# A nanobody against an Elizabethkingia heme-degrading domain protein

Our target was a heme-degrading domain-containing protein from Elizabethkingia anophelis. The site combined helices, strands and loops, with aromatic side chains lying among polar and positively charged ones. The binder was a nanobody. Every structure and every change in binding I describe came from computation, and none was measured.

The target sequence: MEIINLEQFNNRIAFEIGTKVIDLAKSRNQYIAIEIIRLNHTVFLYVDDTLSMDKNNWLRRKSNVSKQFGRSSLSVKNSLLNSNTTLYEKYGLNENDYTAKGGSIPIFVKEAGMVALITVSGLQDEEDHNIIIEALENYLK

The starting nanobody: QVQLVESGGGLVQAGGSLRLSCAASGSTGNILERGWYRQAPGKQRELVAAIFFSGSIYYADSVKGRFTLSRDNAKNTVYLQMNSLKPEDTAVYYCNVYRNTSYWGQGTQVTVSS

Predicted structure:
Amino acid sequence: MEIINLEQFNNRIAFEIGTKVIDLAKSRNQYIAIEIIRLNHTVFLYVDDTLSMDKNNWLRRKSNVSKQFGRSSLSVKNSLLNSNTTLYEKYGLNENDYTAKGGSIPIFVKEAGMVALITVSGLQDEEDHNIIIEALENYLK
Amino acid sequence: QVQLVESGGGLVQAGGSLRLSCAASGSTGNILERGWYRQAPGKQRELVAAIFFSGSIYYADSVKGRFTLSRDNAKNTVYLQMNSLKPEDTAVYYCNVYRNTSYWGQGTQVTVSS
């Protein structure tokens, strides 16, 4: 899934989706950090006690990629791997601010465009990406 | 499917200018990235300029200040204005868009004579 499409988005929906991701991780005995941002302002943030955001800035660096490219950070990673290149080599994007690893997905609302970014860290990057999708599928039932 | 048609290539003297156009047709909703690549004989294809989803624009160091990428959303068209052309700009120029995968034009030849 390169993007998330919703009929509407607001701060309560962000809270509901965010807690579904946390609950899914907890049910799997997994520890995550999760952030949902509306453009440049955070509307949901949770970091398990076993994690530290300060070491690597994974949430910010992943969300910068999905914001820049309008698609999931995993999709960008796969494109770079298929072309045997890096963000810096191809686009001049510094790794201090950008990381092409799975776990960030932009949220779109019809006729409003991109309204938010949802980002997870703490697992393997493909698992960070997939837990968002799985939680969202359960939320939209 | 996205179909891409390039135009505007040709032969020009060093110091001259050309404007390349790339018109997109077909399923053009949700195009996330548009740009131009080039490939000189015996070289790998390289990115020249791209417009990202964010609206920011990348230029390769070799063309900064000389080339300008722009778009006309009403015509689904991107343009590459190439000024102060040099013989080393001689290449086949390819239009590229990313939607769900990369789509490529057939290429247009640009030849800069000394």

I number each chain sequentially, without an antibody numbering scheme. At the start, the binder's CDR2 lay against target Q68, F69, G70, Y91, F108 and M114. CDR1 met target R71 and Y91, and CDR3 reached target E2 and R71. From the framework, Y37 hydrogen-bonded to target K90, while L47 touched both K90 and Y91. Each variant was built on the best design so far, which I call the working design.

## The CDR2 side of the interface

The first substitution was Y58R, at a CDR2 tyrosine that rested against target Y91. The predicted outcome was a greatly destabilized complex, so the starting design stayed. The variant could not be placed reliably on the target. Arginine probably made a poor substitute for a ring beside Y91, and its charge may have been unwelcome near target K90.

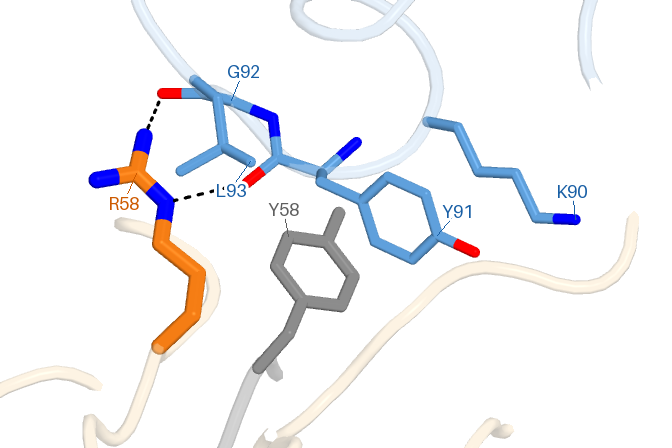
Y58R is shown with the old side chain in gray, the new one in orange, and target K90, Y91, G92 and L93 in blue. Only one of the repeated predictions is pictured each time, with dashes for its possible hydrogen bonds; the text follows the consensus of the predictions, so the two can differ.

Next came F53P/S54A. Binder F53 covered target F69, G70, F108 and M114, while S54 touched target Q68 and hydrogen-bonded with it, including backbone to backbone. Modelling this pair suggested poorer binding, and it was dropped. No trustworthy arrangement of the complex emerged. Proline restricts the backbone and alanine lacks serine's hydroxyl, so either could have disturbed the loop's fit.

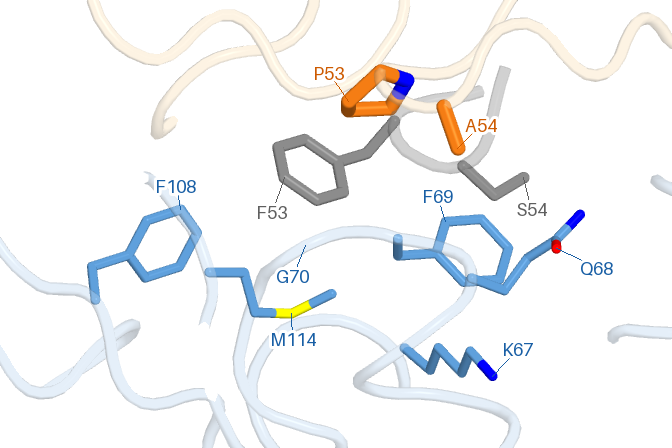
F53P/S54A is laid onto the earlier design's pose, beside target Q68, F69, G70, F108 and M114.

F53I/Y58F replaced that same phenylalanine with a smaller, branched side chain and removed the hydroxyl from the ring touching target Y91. The binder carrying both was predicted to outperform the working design, and took its place. I53 touched only target G70, and F58 stayed against Y91. Binder S54 traded its backbone-to-backbone bond for another hydrogen bond to the Q68 backbone, while Y37 and L47 lost contact with target K90. These sparser contacts did not explain the gain, and I cannot credit either substitution alone.

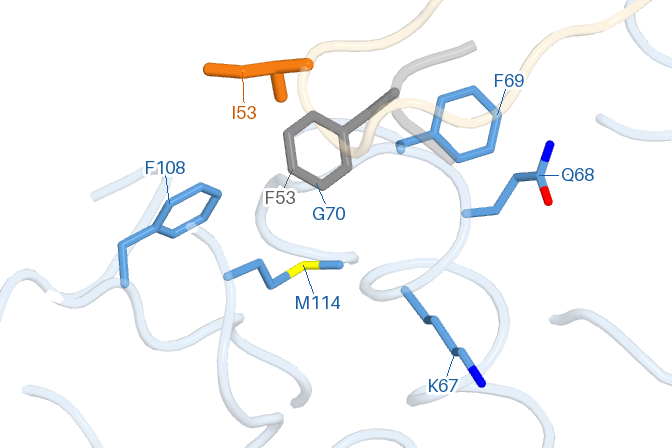
F53I appears with target Q68, F69, G70, F108 and M114.

S56L/Y98R changed a CDR2 serine lying against target Q68 and a CDR3 tyrosine lying against target R71. Judged against the working design, this variant's modelled hold was far looser, and it was set aside. Its position on the target was uncertain. Leucine put a greasy group by a polar glutamine, and arginine brought like charges together; either might have been costly.

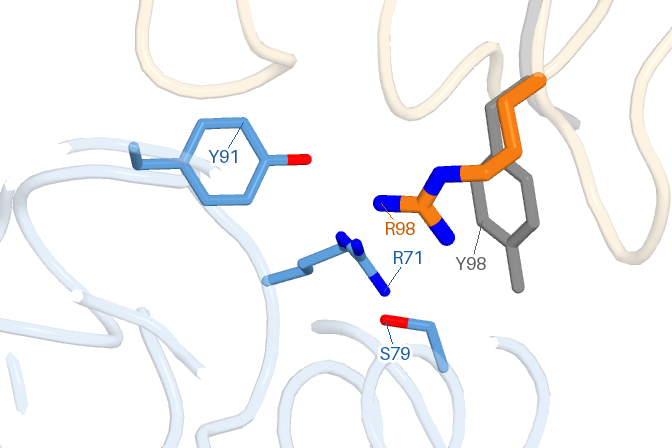
Y98R, from S56L/Y98R, is overlaid on the earlier pose near target R71, S79 and Y91.

F52Y added a hydroxyl to the binder ring nestled among target Q68, F69 and Y91. With this substitution, the complex was expected to form much less readily, so F52 stayed. There was no dependable pose to inspect. My inference is that the hydroxyl found too little room between the target's rings, or was buried without a hydrogen-bonding partner.

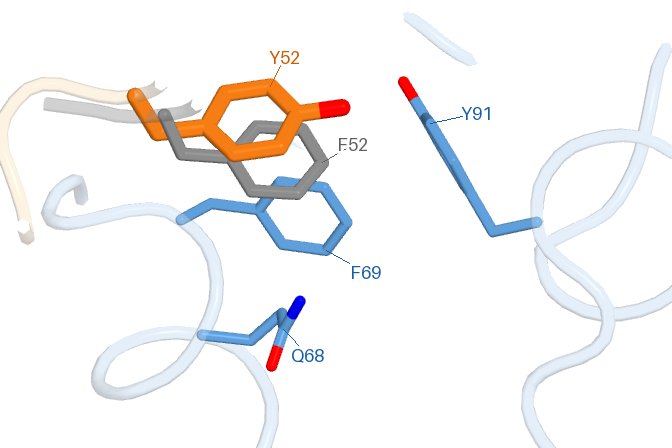
F52Y is seen among target Q68, F69 and Y91.

I53Y put a ring back where the binder's isoleucine touched only target G70. The computed effect was a large destabilization, and isoleucine was retained. Yet Y53 reached target F69, G70, F108 and M114 and hydrogen-bonded to the M114 backbone. Binder S54 recovered its original bonds to Q68, and L32 picked up target G70. The contacts did not account for the loss. Burying a bulky, polar-tipped ring may have carried a cost, and a busier interface need not be a better one.

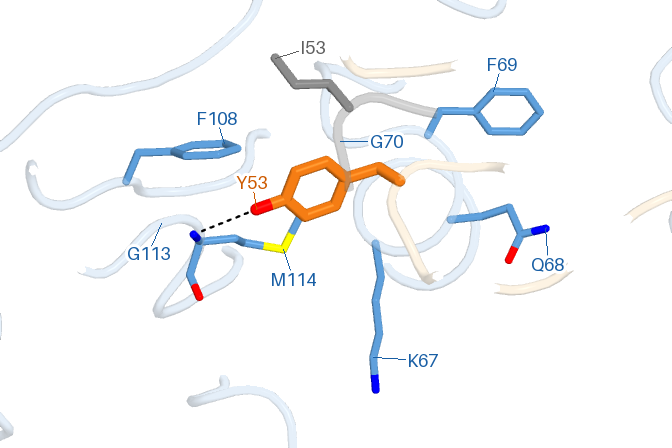
I53Y is drawn with target F69, G70, F108, G113 and M114.

## Around target Y91, Q68 and R71

In E33F/S56N, the CDR1 glutamate that touched and hydrogen-bonded to target Y91 became phenylalanine, and the serine beside target Q68 became asparagine. The calculation suggested much poorer binding, and the pair was not kept. It yielded no convincing placement. Phenylalanine cannot accept the hydrogen bond that glutamate did, which offered one explanation, although this variant could not separate the two substitutions.

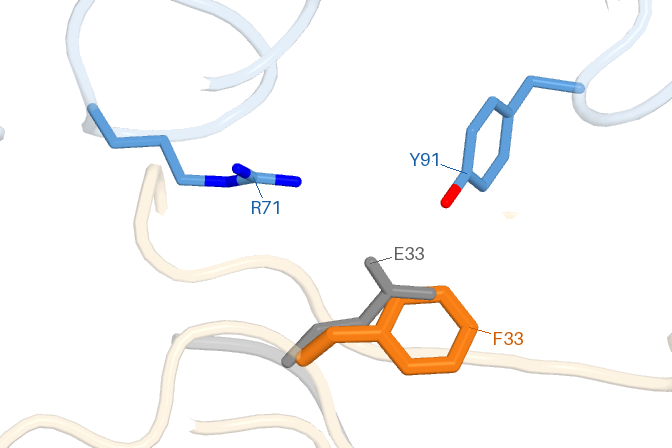
E33F is superimposed on the earlier pose, next to target R71 and Y91.

S54E put a longer, acidic side chain where the binder's serine hydrogen-bonded to the backbone of target Q68. This binder underperformed the working design in predicted binding, so serine remained. E54 touched Q68 without that bond, and I53 lost target G70. Elsewhere, binder Y37 and L47 regained target K90, and Y98 hydrogen-bonded to target R71. Those gains apparently could not replace a small residue fitting close to the target backbone.

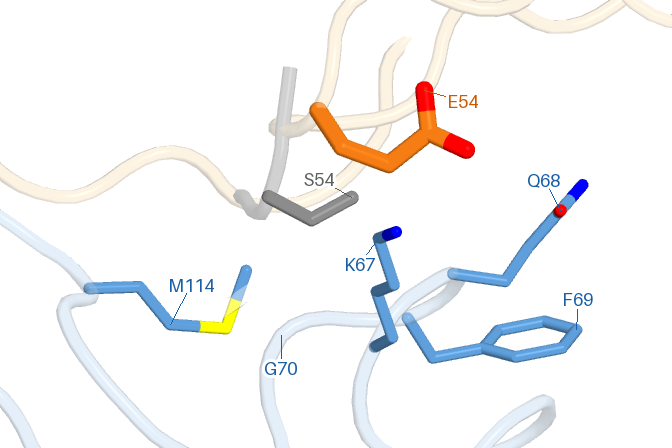
S54E is shown beside target K67, Q68, F69, G70 and M114.

Then Y98R was tried alone, removing the binder ring that leaned on target R71. Compared with the working design, its predicted grip was far looser, and Y98 stayed. Again the binding geometry was unresolved. A tyrosine ring can lie along an arginine, whereas another arginine would probably repel it. This substitution could thus have explained the earlier S56L/Y98R result, leaving the leucine's effect unknown.

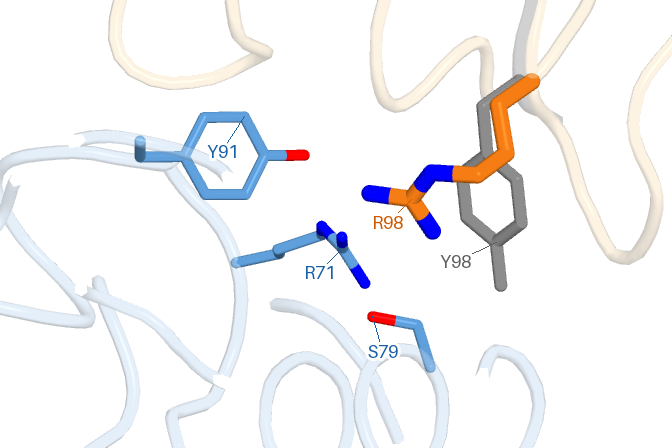
Y98R alone is laid onto the earlier pose, with target R71, S79 and Y91.

L32R changed the CDR1 leucine that also touched target R71. With arginine there, the complex was predicted to form far less readily, and the variant was discarded. No new contacts could be assigned with confidence. As at position 98, I suspect that the surface around R71 tolerated extra positive charge poorly.

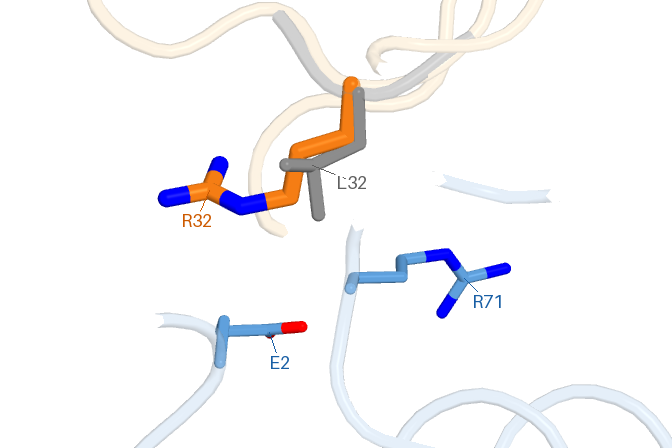
L32R is overlaid on the earlier pose near target E2 and R71.

S56N now came by itself, at the binder serine resting on target Q68. The predicted result was a more stable complex, and this became the working design. N56 kept the Q68 contact and hydrogen-bonded to the backbones of target K67 and Q68, while binder L47 regained target K90. The longer amide plausibly reached backbone groups that serine had not. This also pointed to E33F as the liability in the earlier pair.

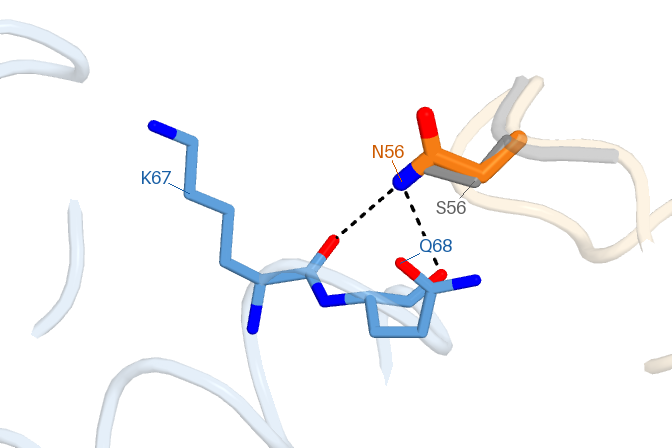
S56N appears alongside target K67 and Q68.

## CDR1 and its neighboring loops

E33W placed a large indole where the binder's glutamate hydrogen-bonded to target Y91. Modelling it suggested much weaker binding, so E33 was kept. The nanobody had no well-defined position on the target. Together with the phenylalanine variant, this implied that the spot suited a hydrogen-bond acceptor better than aromatic bulk.

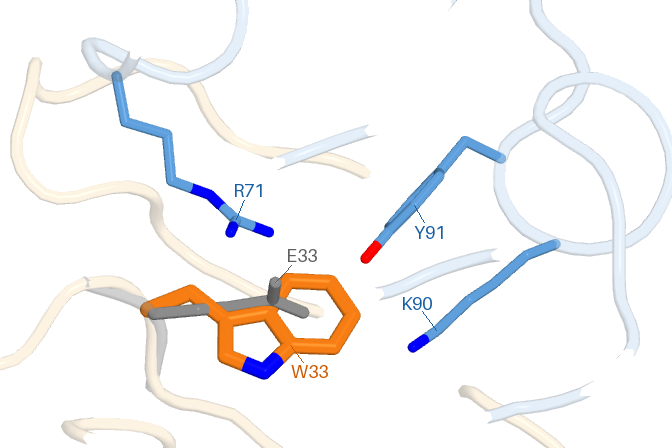
E33W is superimposed on the earlier pose, with target R71, K90 and Y91.

L32Y returned to the binder leucine against target R71. The nanobody carrying it was predicted to bind better than the working design, and was carried forward. Y32 preserved the R71 contact and extended to target E2. A broad, uncharged ring probably covered more of this surface than leucine, without the repulsion suspected for arginine.

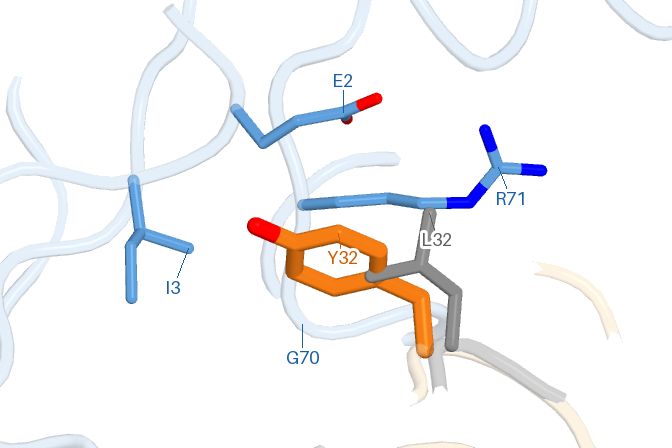
L32Y is drawn with target E2, I3, G70 and R71.

F52I exchanged the CDR2 ring contacting target F69 and Y91 for a branched aliphatic side chain. Relative to the working design, its computed hold was much looser, and phenylalanine stayed. The modelled pose was too uncertain to interpret. Since tyrosine had also fared badly, the position seemed to need both a flat ring and a nonpolar edge.

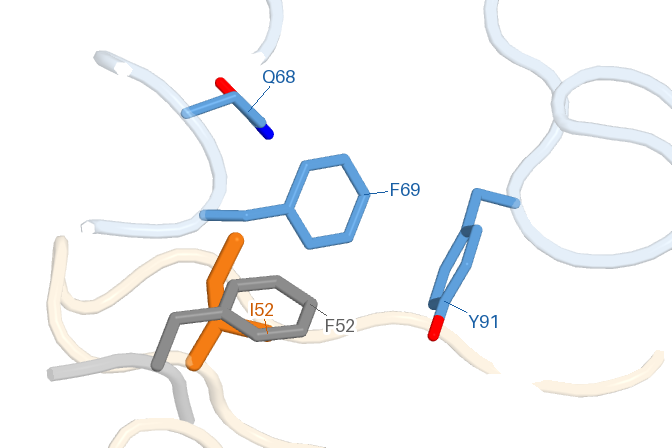
F52I is seen with target Q68, F69 and Y91.

I53V/Y98V shortened two binder side chains: I53, which by now touched target G70 and F108, and Y98, still against target R71. After these substitutions, the complex was expected to form less readily, and neither was adopted. V53 kept both neighbors, but V98 made no consistent contact with the target. Binder S54 gained target F69, while Y37 lost the hydrogen bond to K90 that the working design had recovered. Losing the ring against R71 seemed the likeliest cause, though neither valine was tested alone.

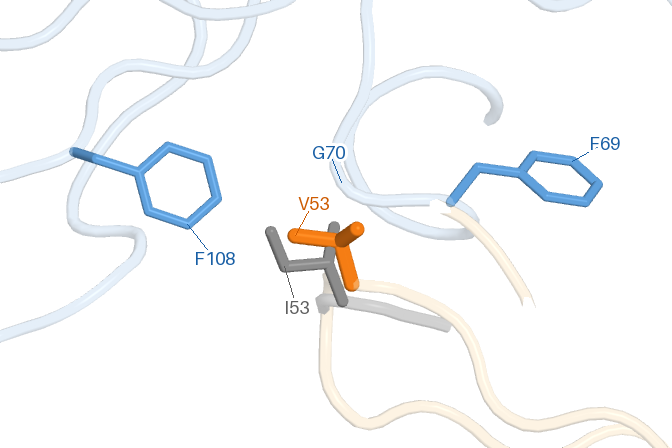
I53V is shown next to target F69, G70 and F108.

## The whole interface

The best design overall carried L32Y/F53I/S56N/Y58F, and its predicted binding was far better than that of the starting nanobody.

Its sequence: QVQLVESGGGLVQAGGSLRLSCAASGSTGNIYERGWYRQAPGKQRELVAAIFISGNIFYADSVKGRFTLSRDNAKNTVYLQMNSLKPEDTAVYYCNVYRNTSYWGQGTQVTVSS

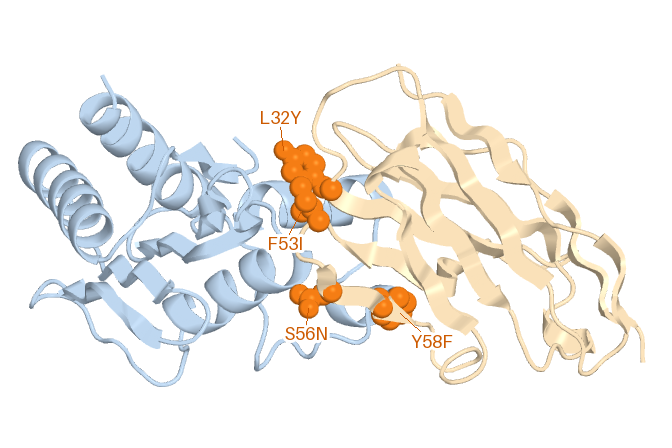
The final complex shows the target in pale blue and the binder in pale orange, with side chains that differ from the start as orange spheres.

So what did this target want from a binder? Around target F69 and Y91, the predictions favored phenylalanine at binder position 52, an aromatic ring at 58, and glutamate at 33 to hydrogen-bond with Y91, with framework Y37 and L47 meeting K90. Along the target backbone at K67 and Q68, they favored compact polar residues, serine at 54 and asparagine at 56. Beside target R71 they favored tyrosines at 32 and 98, and by target G70 and F108, isoleucine over tyrosine at 53.

The predictions argued against arginine at binder positions 32, 58 and 98, large rings at 33, glutamate at 54, and either adding a hydroxyl or removing the ring at 52. They favored matching each side chain's size and chemistry to its neighbors over simply adding contacts.